# Shaping a minibinder against a thioredoxin

Our target was the thiol-disulfide isomerase/thioredoxin from Terriglobales.

Target sequence: MASAQLTSPGTARTAPNFSRLDLNHNNIRLSSYRGKVVLLNFWATWCGPCLTEMPIFTAWQREYGSEKFQVIGVSMDDGAPEVIAATRKMKIDYRVFMGDAHLGIAYGGVLGLPVTFLTDRNDKIRARYDGAADPEGLRKDIETLLRMK

Starting minibinder: EELEEFEERLRRFFERRFGYNMFRYFRRVMREVFEDDGFEFNKEIEREFWEILLKEFDKVDPNDLEEFREAVLKAIAELIERLKERRAQ

Modelled complex:
């Protein structure tokens, strides 16, 4: 399982901003989540390990609420119809939008899936997880970031 | 033939790191990156990309994902510069 140490705030990179339409045609802008810990998950419908993780993220979104925590899914699929179908089947209720290779490169290269980023409340990327993350480790990192100002 | 061996080597690397074959996805990402800059990613351009990447890959610890990502980004940048220079001539 993938694991990461939290990058210090002084050396952490600001997360590349984006402004896209989500699967419900509402605008999603990363900068609007300043003040929240964001779990940004690059995934695809054909990626088995991705699908295994997403119910866990759904449960965390419900557990931590939306005041200080937000899960955002970035689909690397070719088309929205299969993504819409998959998220409905899995009952994913957090926000998802269609990504692209350019966005992946902006985040330092998303050359395989899944890849998950955690931001702190100041839009700094504090962790990157390549491959399926250890849920206990990832939860601990989220909670650490939630305790920070 | 050399490219086929490198493709297989890269496929195995992806499978080891991500637990299944992600090579097809990787090729799509590469094609999209070049097409976004206005270059057709045909077989000749793809071959040139693999040749550049092979040289960078030989300098990389195959178990270090950060070094691998840096090598790929470096290969992309180098090929884009070559293509821009050809276009300007």
């Amino acid at each position: 399982m993938a694991s990461a140490q939290l990058t210090s705030p002084g050396t952490a990179r600001t997360a590349p901003n984006f402004s896209r339409l989500d699967l419900n045609h509402n605008n999603i802008r990363l900068s609007s989540y300043r003040g929240k810990v964001v779990l940004l998950n690059f995934w695809a419908t054909w990626c088995g390990p991705c699908l295994t993780e997403m119910p866990i993220f759904t449960a965390w979104q419900r557990e931590y609420g939306s005041e200080k925590f937000q899960v955002i899914g970035v689909s690397m699929d070719d088309g929205a119809p299969e993504v819409i179908a998959a998220t409905r089947k899995m009952k994913i209720d957090y926000r998802v939008f269609m990504g692209d290779a350019h966005l992946g490169i902006a985040y330092g290269g998303v050359l395989g899936l899944p890849v998950t980023f955690l931001t702190d409340r100041n839009d700094k990327i504090r962790a990157r997880y390549d491959g399926a993350a250890d849920p206990e480790g990832l939860r601990k990192d989220i909670e650490t970031l939630l305790r920070m100002k | 033939e050399e490219l086929e061996e490198f493709e297989e080597r890269l496929r195995r690397f992806f499978e080891r790191r991500f637990g299944y074959n992600m090579f097809r996805y990787f090729r799509r990402v590469m094609r999209e990156v070049f097409e976004d800059d206005g270059f057709e990613f045909n077989k000749e351009i793809e071959r040139e990309f693999w040749e550049i990447l092979l040289k960078e890959f030989d300098k990389v610890d195959p178990n270090d994902l950060e070094e691998f990502r840096e090598a790929v980004l470096k290969a992309i940048a180098e090929l884009i510069e070559r293509l821009k220079e050809r276009r300007a001539q």

Nothing here was measured: every structure was predicted, and each substitution's effect was inferred from how the modelled interface scored.

## The hydrophobic surface around target I105 and L111

We began with N21G/I76M. In the binder, N21 sat in a loop without a stable target contact, and I76, on helix 4, grazed target I105. The pair was predicted to improve binding, so this mutant became the template, the best design so far and the basis for further substitutions. G21 also stayed clear of the target, while binder M76 settled against I105 and binder R28 stopped packing against target D78. Glycine may have eased the loop's turn, or methionine may have reached the surface better.

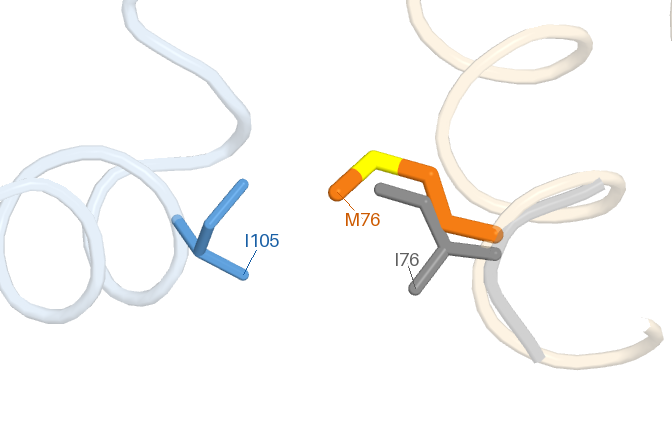
I76M beside target I105, with the old side chain gray, the new one orange and the target residue blue. These views use one predicted model apiece and draw its polar contacts as dashes; the description keeps to bonds found in a majority of the models.

Next came F26V, on helix 2, where the phenylalanine had rested against target L111. This mutant was inferior by the score and was set aside. Valine hardly reached L111, and although helix 2 gained contacts elsewhere, binder F14 lost L111 and binder R17 lost target D130. The large ring probably helped seat that leucine.

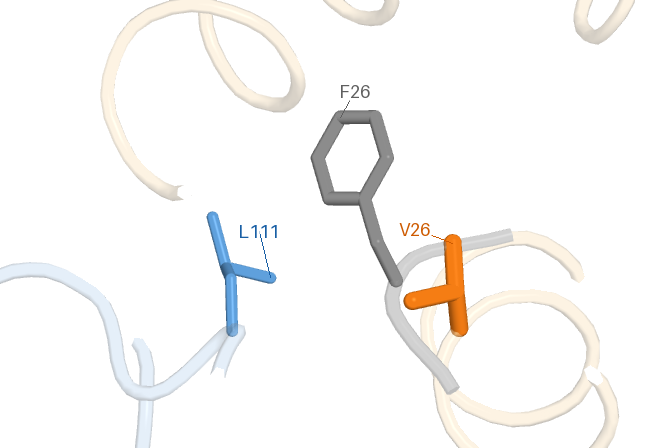
F26V next to target L111.

Y25F/V33L also lay on helix 2. Y25 had touched target W46, M76, L111, G112 and L113 and hydrogen-bonded to the V110 backbone, while V33 had only skimmed target A101, H102 and I105. Predicted binding was essentially unchanged, and the template stayed. F25 kept the packing without the hydrogen bond, and L33 pressed more closely on the target helix. The hydroxyl may have been dispensable, unless the larger leucine made up for it.

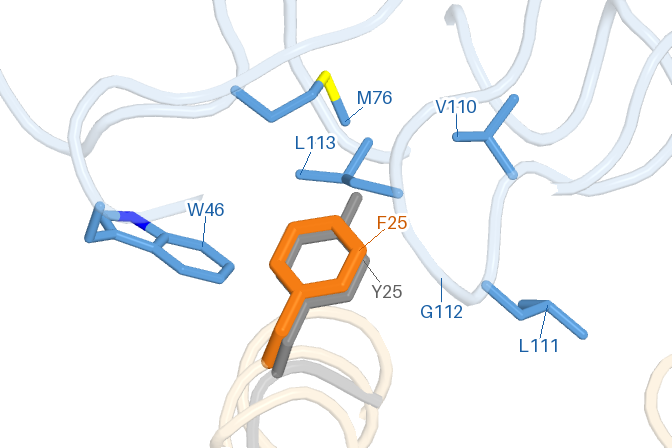
Y25F among target W46, M76, V110, L111, G112 and L113.

F18V/F26M replaced two rings: F18, on helix 1, had lain against target G112 and D130, and F26 against target L111. The combination was predicted to destabilize the complex greatly, and was dropped. The binder shifted, leaving V18 without a lasting contact and M26 only brushing L111. Presumably neither replacement supplied the broad, flat face of a phenylalanine.

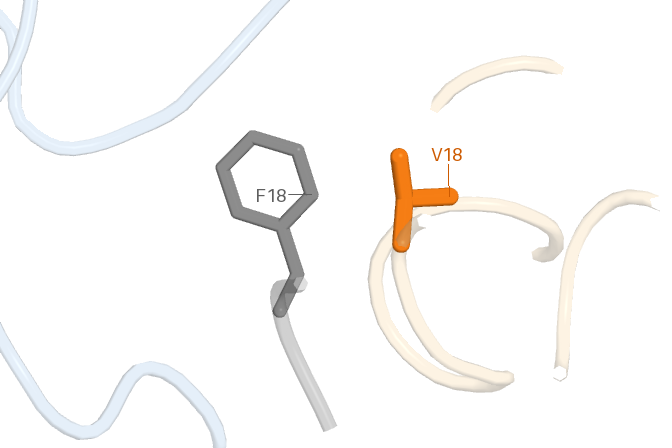
F18V, with the old binder laid onto the new pose and no target residue near enough to draw.

In Y25F/L73Q, the tyrosine that bonded to target V110 changed along with L73, a helix 4 residue touching target I105. By the score, this mutant was far inferior to the template. F25 lost the hydrogen bond and its contact with target G112, and Q73 exchanged the I105 packing for a hydrogen bond to the target G108 backbone. Since Y25F had been tolerated alongside V33L, suspicion fell on the polar glutamine at a hydrophobic site, though it was not tested alone.

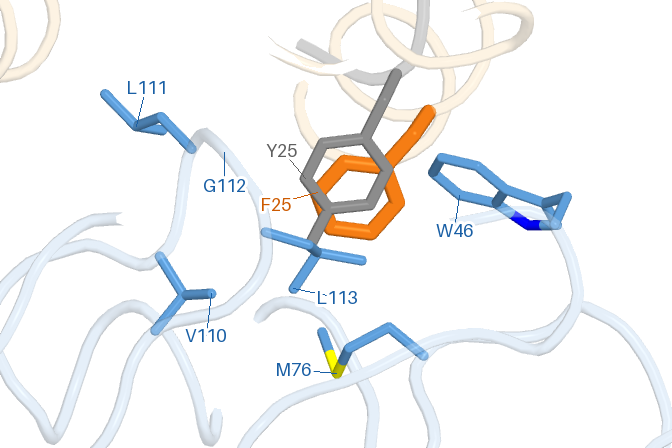
Y25F with target W46, M76, V110, L111, G112 and L113 around it.

## The charged edges at target D130 and D78

That brought us to M22Y/R69F. M22, on helix 2, had nestled against target W46, C47 and L113. R69, on helix 4, had formed a salt bridge with target D130 while lying against the like-charged target R128. The substitutions were predicted to weaken binding and were not kept. In a shifted pose, Y22 touched W46 and hydrogen-bonded to the target L111 backbone, and F69 lay on target L111 and G112. Both R69's bridge and binder R17's hold on D130 were gone, which may have outweighed the new packing.

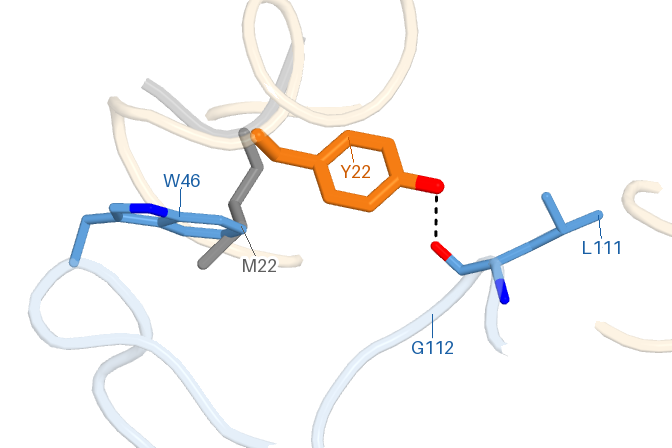
M22Y near target W46, L111 and G112, with the old binder laid onto the new pose.

R17F/R69M changed two partners of target D130: R17, on helix 1, had hydrogen-bonded to its backbone, and R69 had paired with its charge. This mutant was predicted to impair binding severely and was discarded. The binder could not be placed reliably, so there were no new contacts to read. Leaving an aspartate facing nonpolar side chains was a plausible cause.

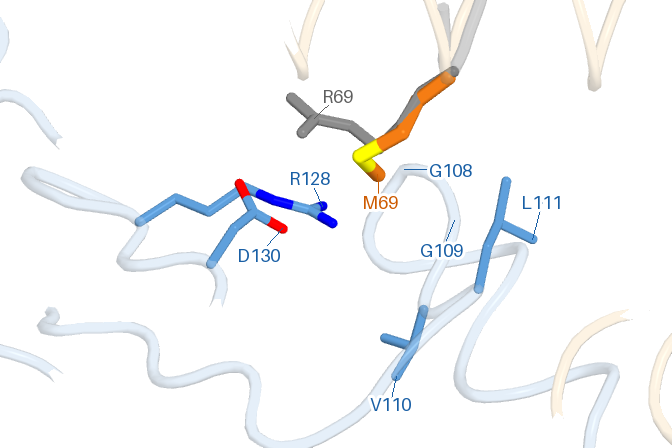
R69M, laid onto the earlier design's pose, with target G108, G109, V110, L111, R128 and D130.

E32K reversed a charge on helix 2, where the glutamate had sat near target D78. It was predicted to stabilize the complex and joined N21G/I76M in the template. K32 formed a salt bridge with D78, and binder L73 picked up a contact with target G108. Here a single substitution earned the credit, most likely by turning repulsion into attraction.

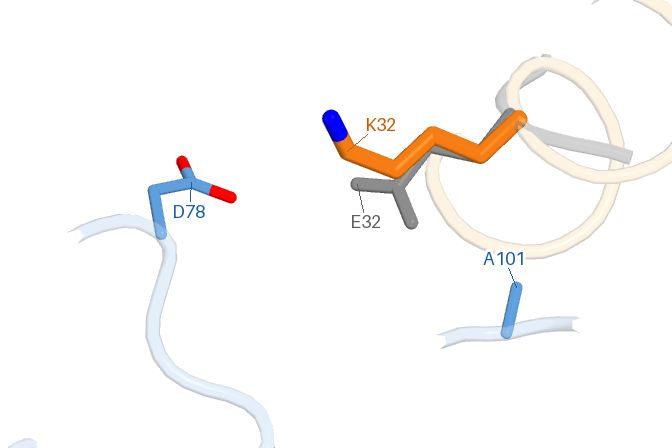
E32K with target D78 and A101.

## The loops at target W46 and L113, and the binder's periphery

Y25P/R28K altered neighbouring turns of helix 2. In this template, Y25 had covered target W46, M76, L111, G112 and L113, while R28 had lightly touched target W46 and D78. The mutant was far inferior by the score and went no further. The binder moved, and both new residues packed only against W46. Proline removed the aromatic ring and probably strained the helix too, although the lysine's share could not be separated.

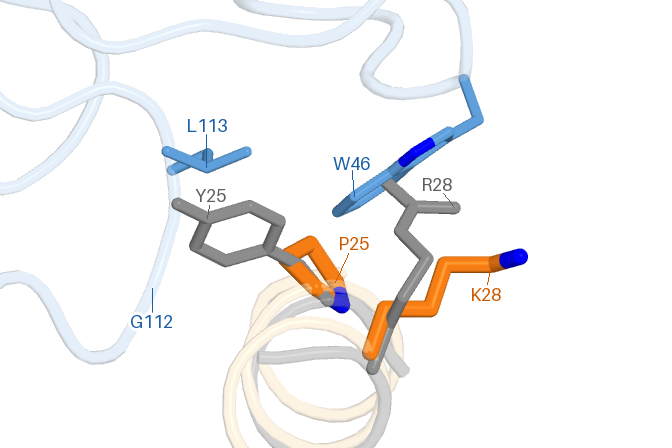
Y25P/R28K by target W46, G112 and L113, with the old binder laid onto the new pose.

Then came F18H/M22V. F18 had spanned target G112, L113, D130 and G131, and M22 had met target W46, C47 and L113. Together the substitutions were predicted to weaken binding sharply, so the template stood. H18 only grazed D130 and G131, V22 had no persistent partner, and binder K32 lost its salt bridge. A more polar ring and a shorter side chain apparently left these loops poorly covered.

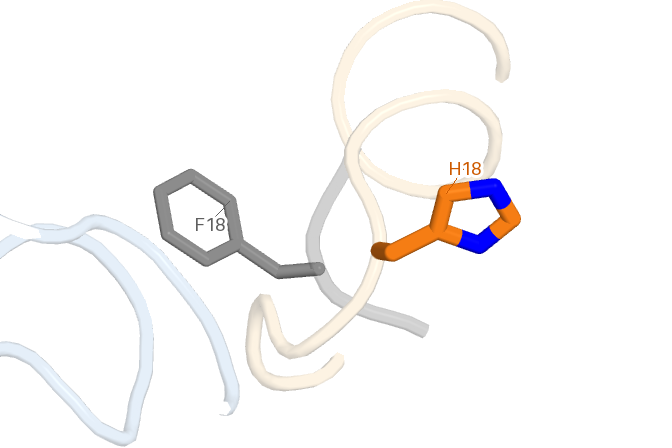
F18H, with the old binder laid onto the new pose and no target residue within drawing range.

D61N removed a charge from a binder loop that had no regular contact with the target. The score was about level, and the substitution was not adopted. N61 made no lasting contact either, as one might expect of a mild change away from the interface.

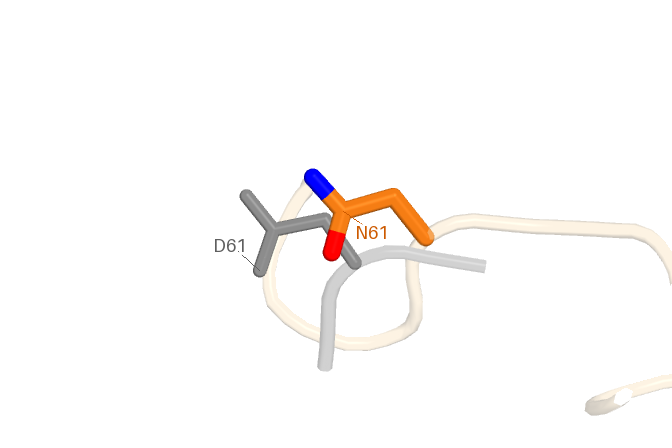
D61N, with no target residue close enough to show.

R17N/F18E took us back to helix 1, where R17 had brushed target D130 and G131, and F18 had packed against those residues and target G112 and L113. The pair was predicted to destabilize the complex greatly and was left behind. No trustworthy pose emerged. Removing a positive charge and adding a negative one near D130 may have created repulsion, on top of the lost ring.

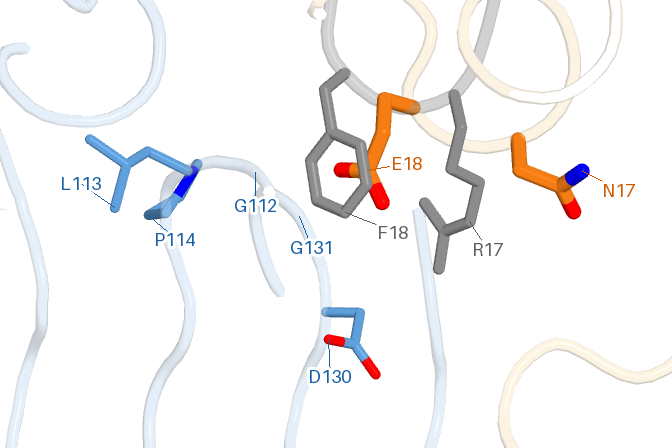
R17N/F18E with target G112, L113, P114, D130 and G131.

F26M/R28M put methionines where F26 had rested on target L111 and R28 had skimmed target W46 and D78. By the score it was much inferior, and the template remained. M26 still packed against L111, and M28 grazed target M76 and D78, while binder M22, V33 and L73 each lost a contact. These modest changes did not readily explain so large a drop.

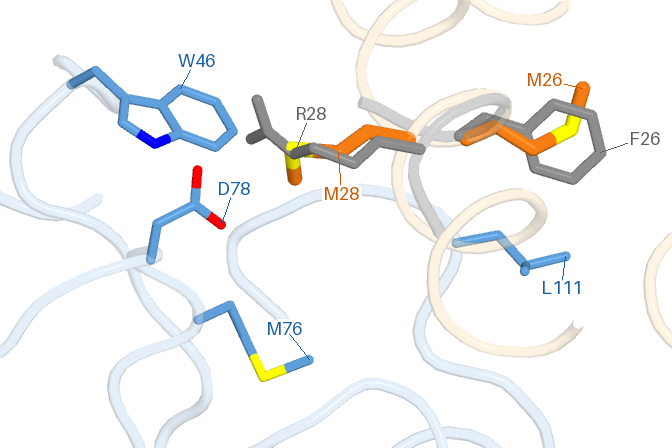
F26M/R28M near target W46, M76, D78 and L111.

## Helices 2 and 4 across the target surface

In F68Y/L73H, both substitutions lay on helix 4, where F68 had touched target L111, and L73 target I105 and G108. They were predicted to impair binding heavily and were not retained. The binder's position was too uncertain to assign contacts. Both added polar groups at hydrophobic contacts, which could have disturbed the interface or the binder's own packing.

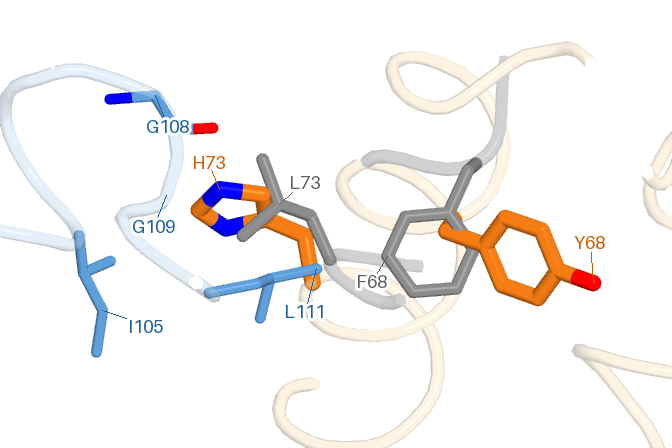
F68Y/L73H with target I105, G108, G109 and L111.

Y25M/R69Q replaced the ring lying between target W46 and the L111 loop, along with the arginine paired with target D130. This mutant was far inferior by the score and was rejected. Again there was no dependable pose. A flexible methionine may have filled the ring's space poorly, and neutral glutamine could not have kept the salt bridge.

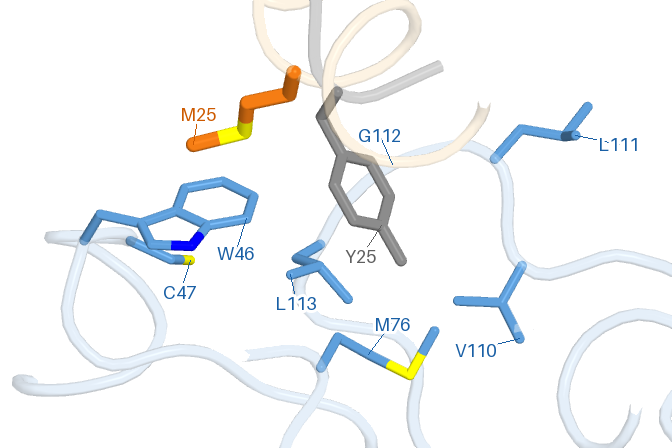
Y25M among target W46, C47, M76, V110, L111, G112 and L113.

Y25I/L65H changed the same tyrosine together with L65, on helix 4, which had leaned on target D130. The pair was predicted to weaken binding, so the template held. With the binder repositioned, I25 touched target W46, C47, G112 and L113 but no longer target M76 or L111, and H65 found no stable partner. Hydrophobicity alone may not have replaced the ring's shape, though histidine could also have contributed.

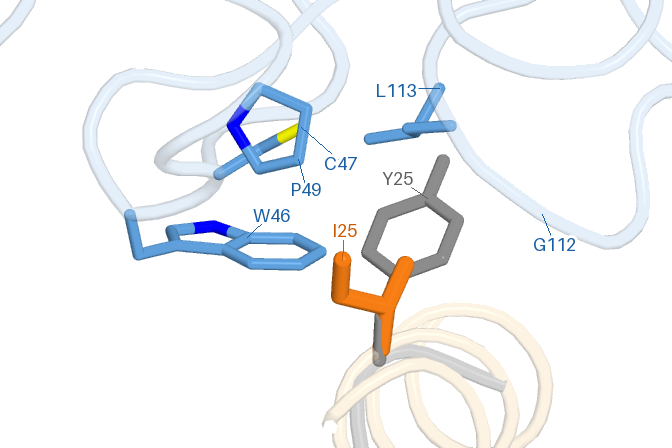
Y25I beside target W46, C47, P49, G112 and L113, with the old binder laid onto the new pose.

R69W/L73F brought aromatic rings to helix 4, where R69 had met target R128 and D130, and L73 target I105 and G108. The mutant was predicted to destabilize the complex severely and was not carried forward. Its placement was unresolved, so crowding and the missing salt bridge were only possible explanations.

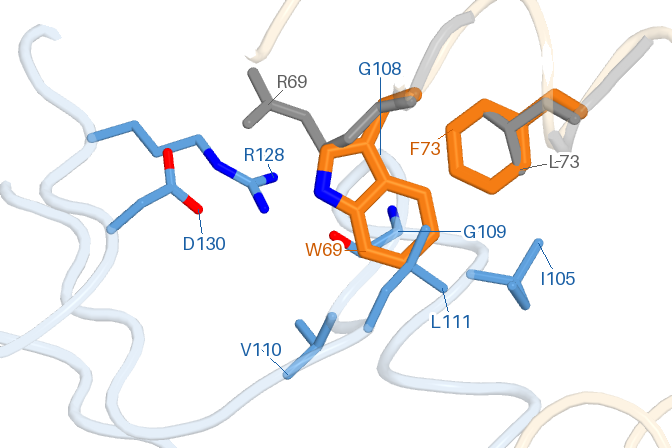
R69W/L73F, laid onto the earlier design's pose, with target I105, G108, G109, V110, L111, R128 and D130.

M76I restored the starting residue where binder M76 had packed against target I105. Predicted binding hardly moved, and methionine stayed in the template. Isoleucine once more only grazed I105, so the closer packing seemed to matter little. That pointed to N21G as the source of the first mutant's gain, although the template had since acquired E32K.

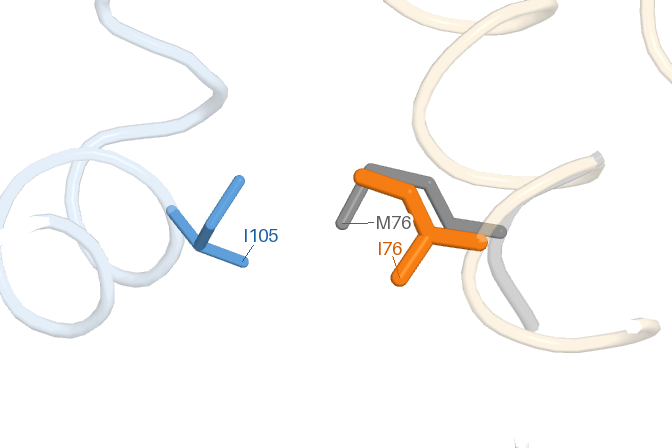
M76I beside target I105.

M22N/Y25F returned to helix 2. M22 had touched target W46, C47 and L113, and Y25 target W46, M76, L111, G112 and L113. The pair was predicted to strengthen binding and entered the template. N22 lay against W46 and G112 and hydrogen-bonded to the L113 backbone, while F25 preserved the ring's contacts. Binder R28 gained packing on target D78, though binder V33, L73 and M76 each lost a contact. The new hydrogen bond was an appealing explanation, but neither substitution was tested alone.

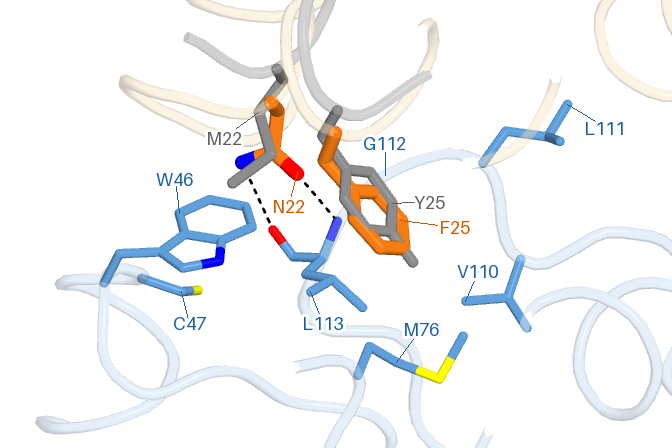
M22N/Y25F among target W46, C47, M76, V110, L111, G112 and L113.

## The interface as a whole

The best design overall carried N21G/M22N/Y25F/E32K/I76M. It was far superior to the start by the score, and its interface was predicted with confidence.

Final minibinder: EELEEFEERLRRFFERRFGYGNFRFFRRVMRKVFEDDGFEFNKEIEREFWEILLKEFDKVDPNDLEEFREAVLKAMAELIERLKERRAQ

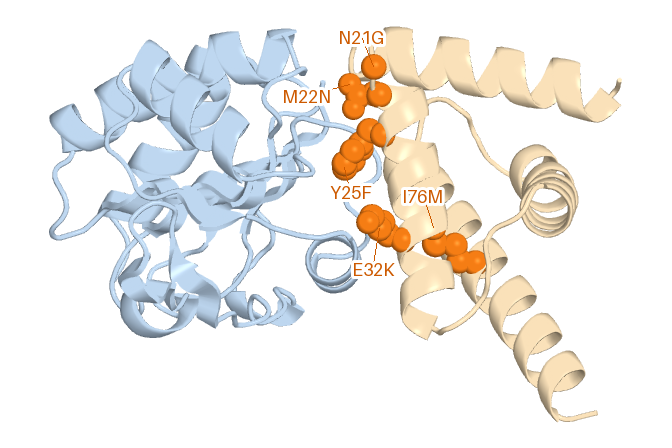
The whole final complex, with the target pale blue, the binder pale orange and side chains that differ from the start as orange spheres.

So what did this target want? The predictions favored aromatic and other hydrophobic side chains around its L111 loop. Binder F14, F26 and V72 gathered around target L111, binder F18 stretched from target G112 and L113 to D130 and G131, and a phenylalanine or tyrosine at binder position 25 joined that loop to target W46 and M76. Alongside F25, asparagine at binder position 22 supplied a hydrogen bond to the target backbone, while binder V33 covered target I105. Glycine appeared to suit the binder's loop at position 21.

At the edges, the predictions favored positive charges facing the target's aspartates. Binder R17 and R69 held target D130, with binder L65 packed beside it. Near target D78, lysine was preferred to glutamate at binder position 32, although binder R28 made the salt bridge in the final model.

Most substitutions came in pairs, so the clearest warning was against shrinking binder F26. More tentatively, the predictions argued against giving up the binder's F18, its ring at position 25 or its R69, against proline in helix 2, against polar or bulkier replacements for its L73, and against acidic side chains facing target D78 or D130.